Editing a minibinder against a DUF3788 domain-containing protein

The target was a DUF3788 domain-containing protein from Anaerofustis.

Target sequence: MEWKEMYPIDKMPTDEELSTYITSPLYEDLCKYLSVEFNAKRSVEYSKCAAIPGWNVKYKKGIKSLCVVYPEKDIPKVMVVIGNKLENEAEAIIYTSSDYVMSRYKESKSNSGLGTWLVLDLLNEEVLSDIKRLIELKAKAK

Starting binder sequence: GVKVTVILYPDGDAEVKMAVPPTETKPEPGVFLQVFRDGNTAVAVLVLRKDGKVKISIYVRVNGKSKVVELVIPDDGKLEEREFDITVN

Structure prediction before any mutation:
């Protein structure tokens, strides 16, 4: 059963239900990293976006979005938005990251004023490490 | 360690010398980014010119481990050459 069908807009999942559905040590590591290193605020929010609808997990530091986690079984998706002010530093990180991360960035790169919405499958420790570097950049930016 | 030479030209241009040729280069007004990849080593050199300053940032990844080295100097229109020898542990 798909995530959206299990948890429609009027049935918000608990943190335990999210962890059980995702079943990923990498997801647990990411959540701990965000909370411990940046004291990021976690919220579970519903998205009506046709591409990735349903409840997702958002992490913020102040008003700054650090990432969004989209629940999928075993391999969730993680979105990191790269704003135009951080584009150059983010590209330096990305182009020294794994081939997977570089490839996904090149596919999603935008020259618009809206920045780049980088969506990555949380595949392995290497991708998690690359995500953490981008999150750190965003969290420490002024 | 990883050896990088950064040359800053009076006209605002930049040059990076490495043991291997670059795989990416993105020069824009006030921004210079070059990327070098060789085996399990990746280097990105970012030179930003803003508000009378030049910021050199060198991102190094070796065997999955990462380090960033930064240097900020005045942008005084003179030829500068800076050498870096970077070890990632």
């Amino acid at each position: 059963m798909e995530w959206k069908e299990m948890y429609p807009i009027d049935k918000m999942p608990t943190d335990e239900e999210l962890s059980t559905y995702i079943t990923s040590p990498l997801y647990e590591d990411l959540c701990k990293y965000l909370s411990v290193e940046f004291n990021a605020k976690r919220s579970v929010e519903y998205s009506k976006c046709a591409a990735i609808p349903g409840w997702n997990v958002k992490y913020k530091k102040g008003i700054k979005s650090l990432c969004v986690v989209y629940p999928e079984k075993d391999i969730p998706k993680v979105m990191v938005v790269i704003g135009n002010k951080l584009e150059n530093e983010a590209e330096a990180i990305i182009y020294t990251s794994s081939d997977y991360v570089m490839s996904r960035y090149k596919e999603s790169k935008s020259n618009s004023g809206l920045g780049t919405w980088l969506v990555l499958d949380l595949l392995n420790e290497e991708v998690l490490s690359d995500i953490k570097r981008l999150i750190e950049l965003k969290a420490k930016a002024k | 360690g990883v050896k990088v030479t950064v040359i800053l030209y009076p006209d605002g241009d930049a040059e990076v010398k490495m043991a291997v040729p670059p795989t990416e280069t993105k020069p824009e007004p006030g921004v210079f980014l070059q990327v070098f990849r060789d085996g399990n080593t990746a280097v990105a050199v970012l030179v930003l010119r803003k508000d009378g300053k030049v910021k050199i940032s060198i991102y190094v990844r070796v065997n999955g481990k990462s380090k960033v080295v930064e240097l900020v100097i005045p942008d005084d229109g003179k030829l500068e050459e800076r050498e870096f020898d970077i070890t990632v542990n």

All structures and binding outcomes here were estimated by computation, and none has been measured.

Versus the starting design, which served as the first reference, S66→E was predicted to bind far worse. Binder S66, on strand 7, had rested against target R133. A glutamate might have been expected to pair with that arginine, but the mutant could not be placed reliably on the target, so a nearby opposite charge was evidently not enough.

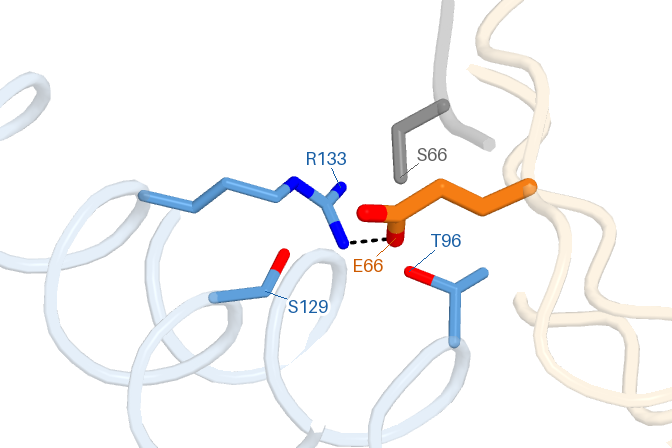
S66→E near target T96, S129 and R133, with the old side chain in gray, the new one in orange and target residues in blue. These views use one predicted model apiece and draw its polar contacts as dashes; only those that persist from model to model count as bonds in the text.

With A44→H, predicted affinity fell sharply. Binder A44, on strand 5, had sat against A92 in a target helix, and the mutant gave no trustworthy bound structure. Two alanines in contact leave little space, so the histidine ring probably did not fit.

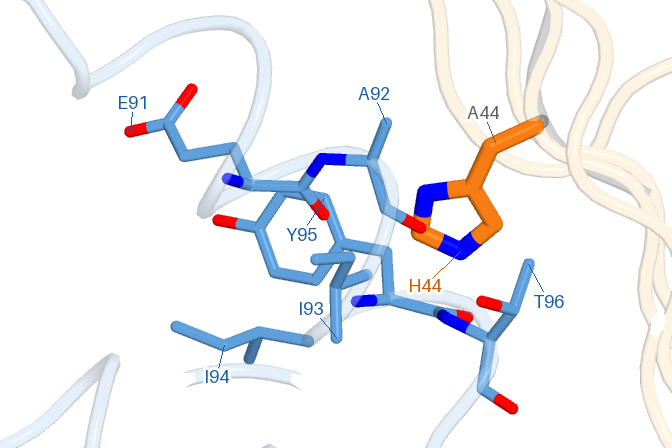
A44→H laid onto the earlier design's pose, beside target residues E91 to T96.

K26→L was flagged for a possible loss of affinity. This binder loop lysine had lain against target E91 and formed a salt bridge with it, though it was also close to the like charge of target K109. Leucine touched target Y95 instead, and binder R61 gained a salt bridge to target E126. Neither seemed to repay the lost pairing with E91.

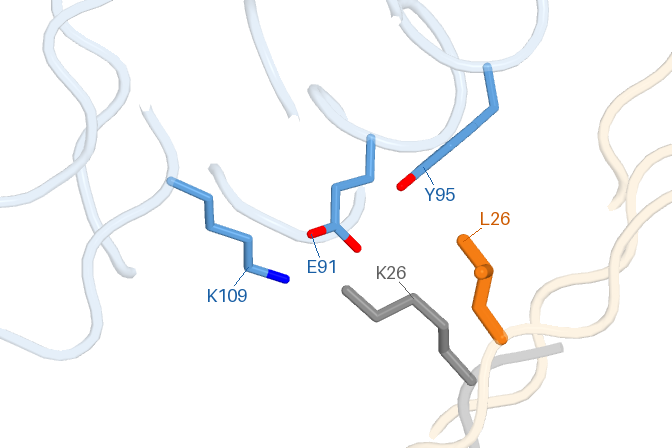
K26→L with target E91, Y95 and K109.

Relative to the reference, L46→F bound worse in the prediction. Both side chains, on binder strand 5, packed against target N88 and E89, so the ring found no new partner. Elsewhere, binder E28 gained a hydrogen bond to target N88, and binder K55 and Y59 made polar contacts with target E89. Binder R61, however, lost its salt bridge to target D130 and moved away from target R133. The extra bulk may have shifted how the binder sat.

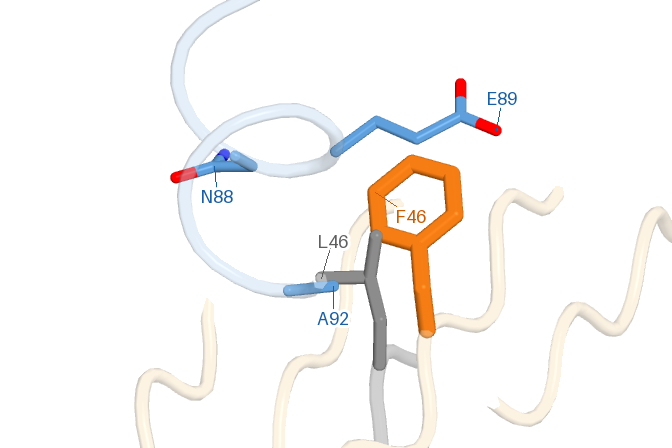
L46→F with target N88, E89 and A92.

With S66→T, affinity was expected to rise, and this mutant became the reference. Threonine lay against target R133 as serine had, while binder R61 gained contact with target S97 and a salt bridge to target E126. Threonine is small and uncharged, unlike the earlier glutamate, and its branched side chain favors strands. It may have steadied this part of the sheet.

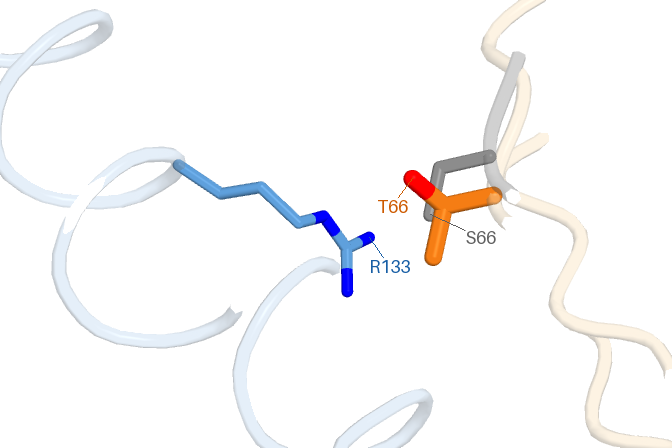
S66→T beside target R133.

A44→M raised a flag for a large predicted loss of affinity. Where the binder's alanine had met target A92, methionine yielded no dependable complex. It is flexible and nonpolar, yet it fared like histidine, which pointed to size as the problem.

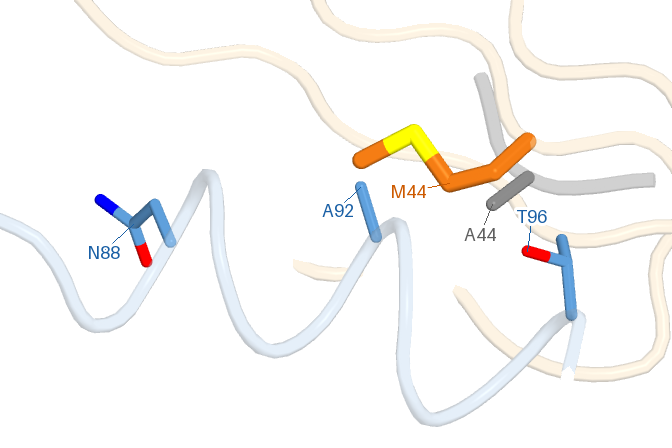
A44→M with target N88, A92 and T96.

Compared with the reference, K26→E was predicted to bind worse. The salt bridge to target E91 gave way to two neighboring negative charges, and binder L33 lost its contact with E91 too. Removing the positive charge near target K109 did not compensate. Together with the leucine mutant, this suggested that position 26 was valuable for its pairing with E91.

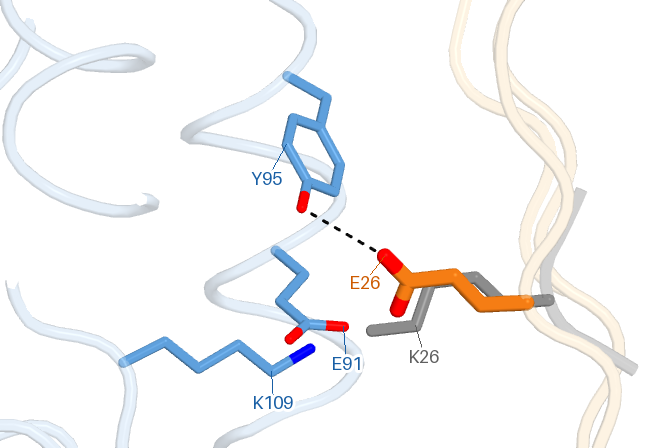
K26→E with target E91, Y95 and K109.

After A42→Y, computed affinity stayed about level, and the edit was not kept. Tyrosine packed against target T96 just as alanine had, while binder R61 lost its contacts with target T96 and S97. This strand 5 position apparently had room for a ring, unlike nearby position 44, but drew no net benefit from one.

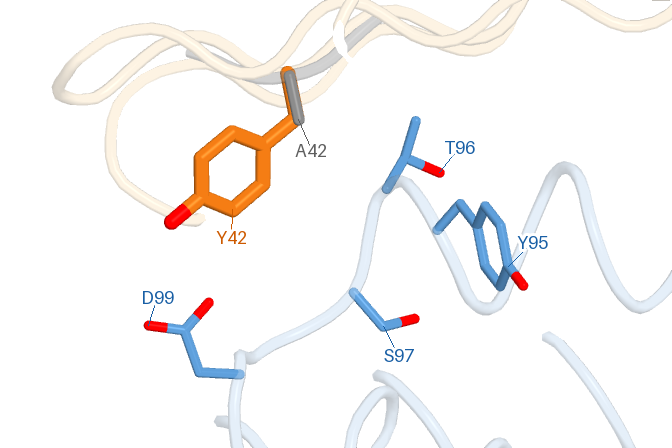
A42→Y with target Y95, T96, S97 and D99.

The flag on A44→K was for a steep drop in predicted affinity. Lysine might in principle have reached an acidic neighbor of target A92, but no credible binding arrangement emerged. Ring-shaped, nonpolar and charged replacements had now all fared alike, most simply because each was larger than alanine.

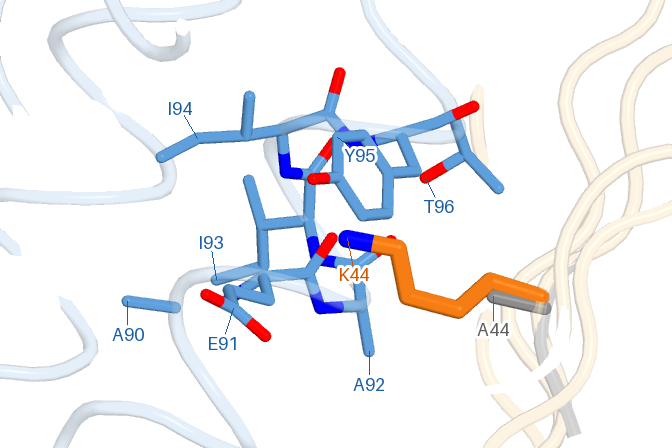
A44→K laid onto the earlier design's pose, beside target residues A90 to T96.

Against the reference, V43→H was modelled as binding far worse. Binder V43, on strand 5, had only grazed target T96, so lost contact could hardly explain why the mutant lacked a reliable pose. Side chains alternate faces along a strand, and with residues 42 and 44 facing the target, this valine probably supported the binder's own core.

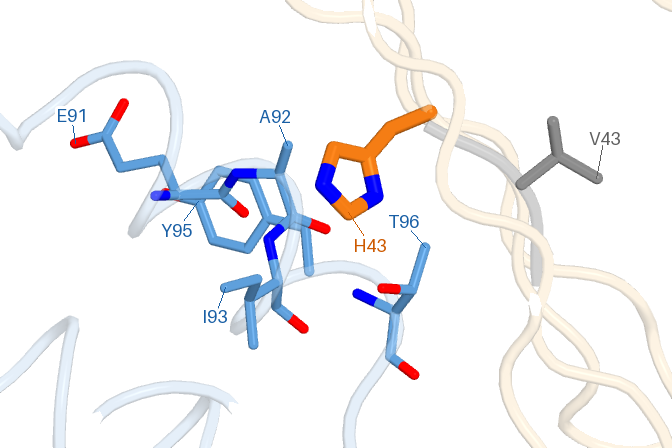
V43→H laid onto the earlier design's pose, with target E91, A92, I93, Y95 and T96.

With I73→V, affinity was expected to stay roughly where it was, and the reference was retained. Neither residue at this position on binder strand 7 made lasting contact with the target. Trimming one carbon while keeping a branched, nonpolar side chain appeared to matter little.

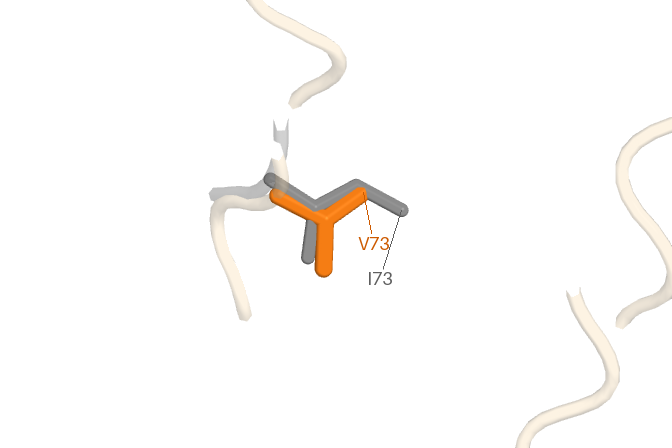
I73→V, with no target residue close enough to be drawn.

Y59→D was flagged for a large predicted loss of affinity. The tyrosine, on binder strand 6, had covered target A92 and I93. Aspartate touched target A92 and T96 and formed a salt bridge with target R133, and binder K55 gained another with target E89, but the contact with I93 was gone. The new charge pairs seemed a poor exchange for a broad ring on a largely nonpolar patch.

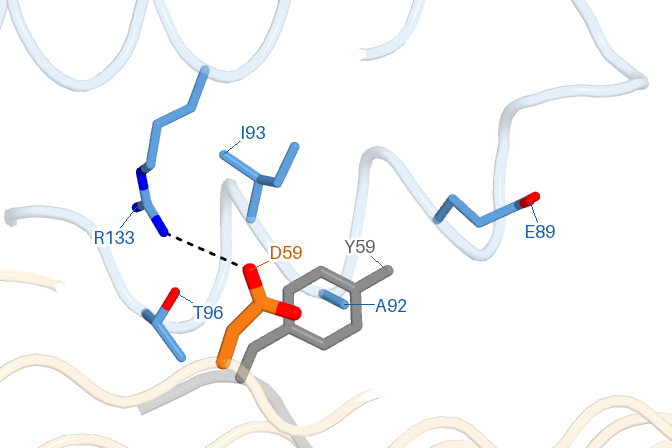
Y59→D with target E89, A92, I93, T96 and R133.

Versus the reference, R61→Y was predicted to bind far worse. The arginine, also on binder strand 6, had lain against target T96 and S97 and formed a salt bridge with target E126. Tyrosine kept all three partners but offered E126 packing and a hydrogen bond in place of the charge pair. Binder L46, L48 and K55 gained contacts with target A92 or E89, to no avail. The positive charge was the likeliest missing ingredient.

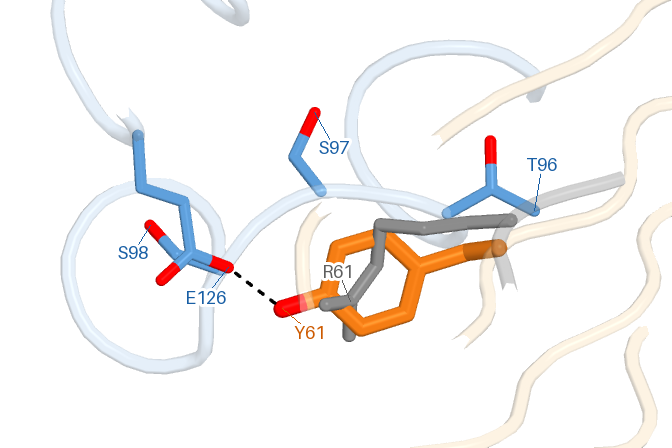
R61→Y with target T96, S97, S98 and E126.

With L33→F, predicted affinity increased, and this mutant became the reference, carrying T66 with it. Leucine on binder strand 4 had packed against target E91 and A92. Phenylalanine kept both and also reached target Y95, while binder E24 gained packing on Y95 and binder K26 on E91. Unlike the ring at position 46, this one found an additional partner, an aromatic one, which probably explained the gain.

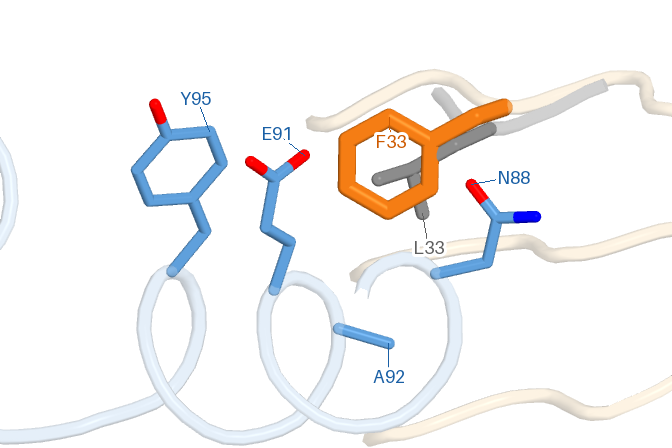
L33→F with target N88, E91, A92 and Y95.

G30→N drew a flag for a possible affinity loss. Neither residue in this binder loop touched the target consistently, so the contacts did not explain the result. Glycine may have allowed a backbone turn that asparagine made less comfortable.

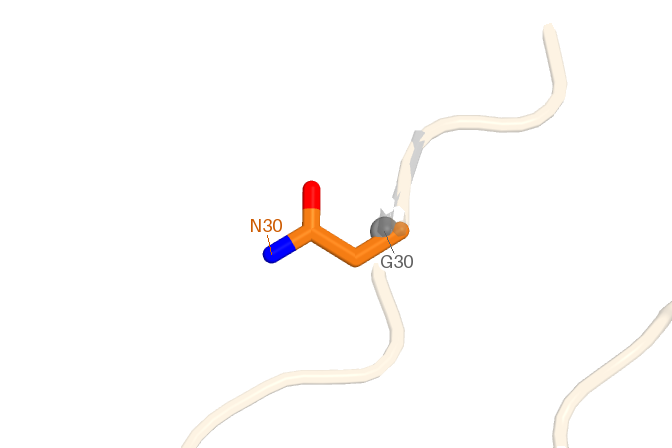
G30→N, with no target residue close enough to be drawn.

Next to the reference, V20→I was predicted to bind about equally well, and it was not carried forward. This binder loop position had no stable target contact before or after, consistent with the small effect of one added carbon.

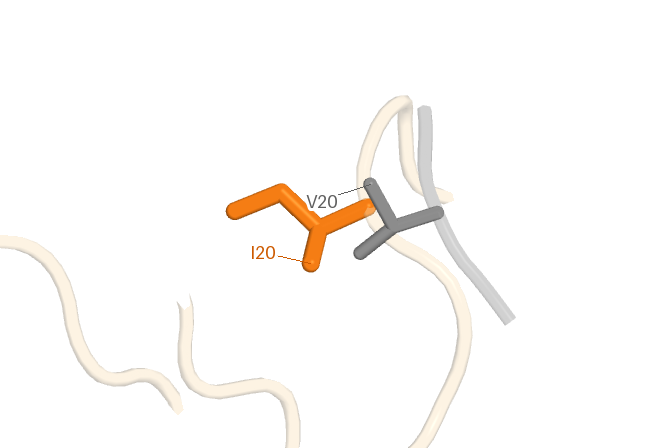
V20→I, with no target residue close enough to be drawn.

With Y59→M, expected affinity dropped a long way. In this reference, the binder's tyrosine spanned target A92, I93 and T96, and methionine held only the first two. Since aspartate had lost I93 and methionine lost T96, the patch seemed to need the breadth of the ring, beyond simple hydrophobicity.

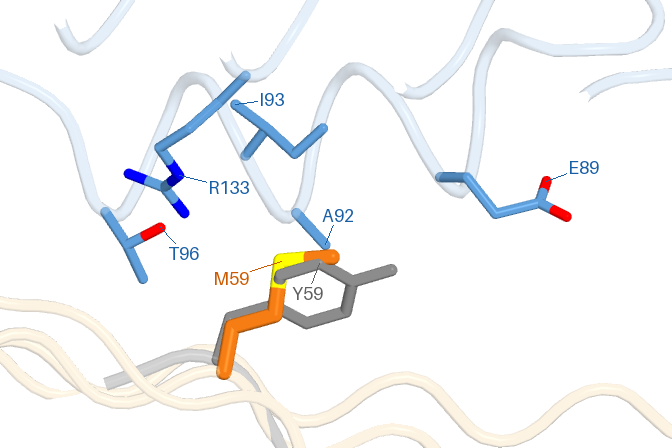
Y59→M with target E89, A92, I93, T96 and R133.

The best design overall was L33→F/S66→T, which had a confidently modelled interface and was predicted to bind better than the start.

Final binder sequence: GVKVTVILYPDGDAEVKMAVPPTETKPEPGVFFQVFRDGNTAVAVLVLRKDGKVKISIYVRVNGKTKVVELVIPDDGKLEEREFDITVN

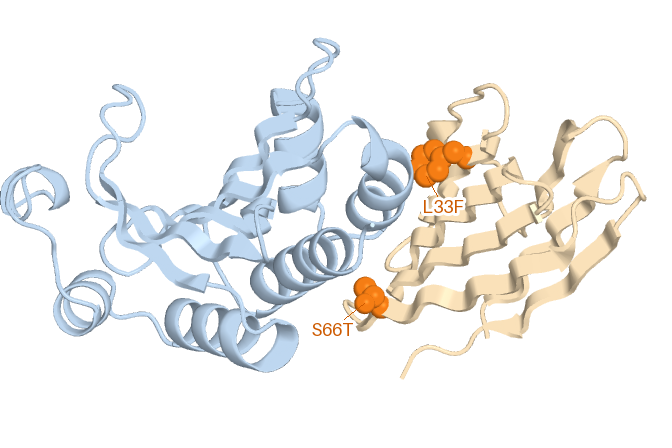
The whole final complex, with the target in pale blue, the binder in pale orange and the side chains that differ from the start as orange spheres.

Taken together, the predictions favored a binder sheet fitted closely to the target surface from N88 to T96. They favored aromatic rings at binder position 33, over target E91, A92 and Y95, and at 59, over target A92, I93 and T96. Alanine suited position 44 opposite target A92, leucine suited 46 against target N88 and E89, and a small, uncharged threonine suited 66 beside target R133. Around this center, they favored positive side chains at 26 and 61, paired with target E91 and E126. Binder E24 and R37 formed salt bridges with target K106 and D99, and binder V35 packed on target Y95, though none of these was varied.

The predictions argued against enlarging binder residues 44 or 46, giving up the ring at 59, removing the positive charge at 26 or 61, or putting glutamate at 66. They also favored leaving binder V43 and G30 alone, although those residues made little or no contact with the target.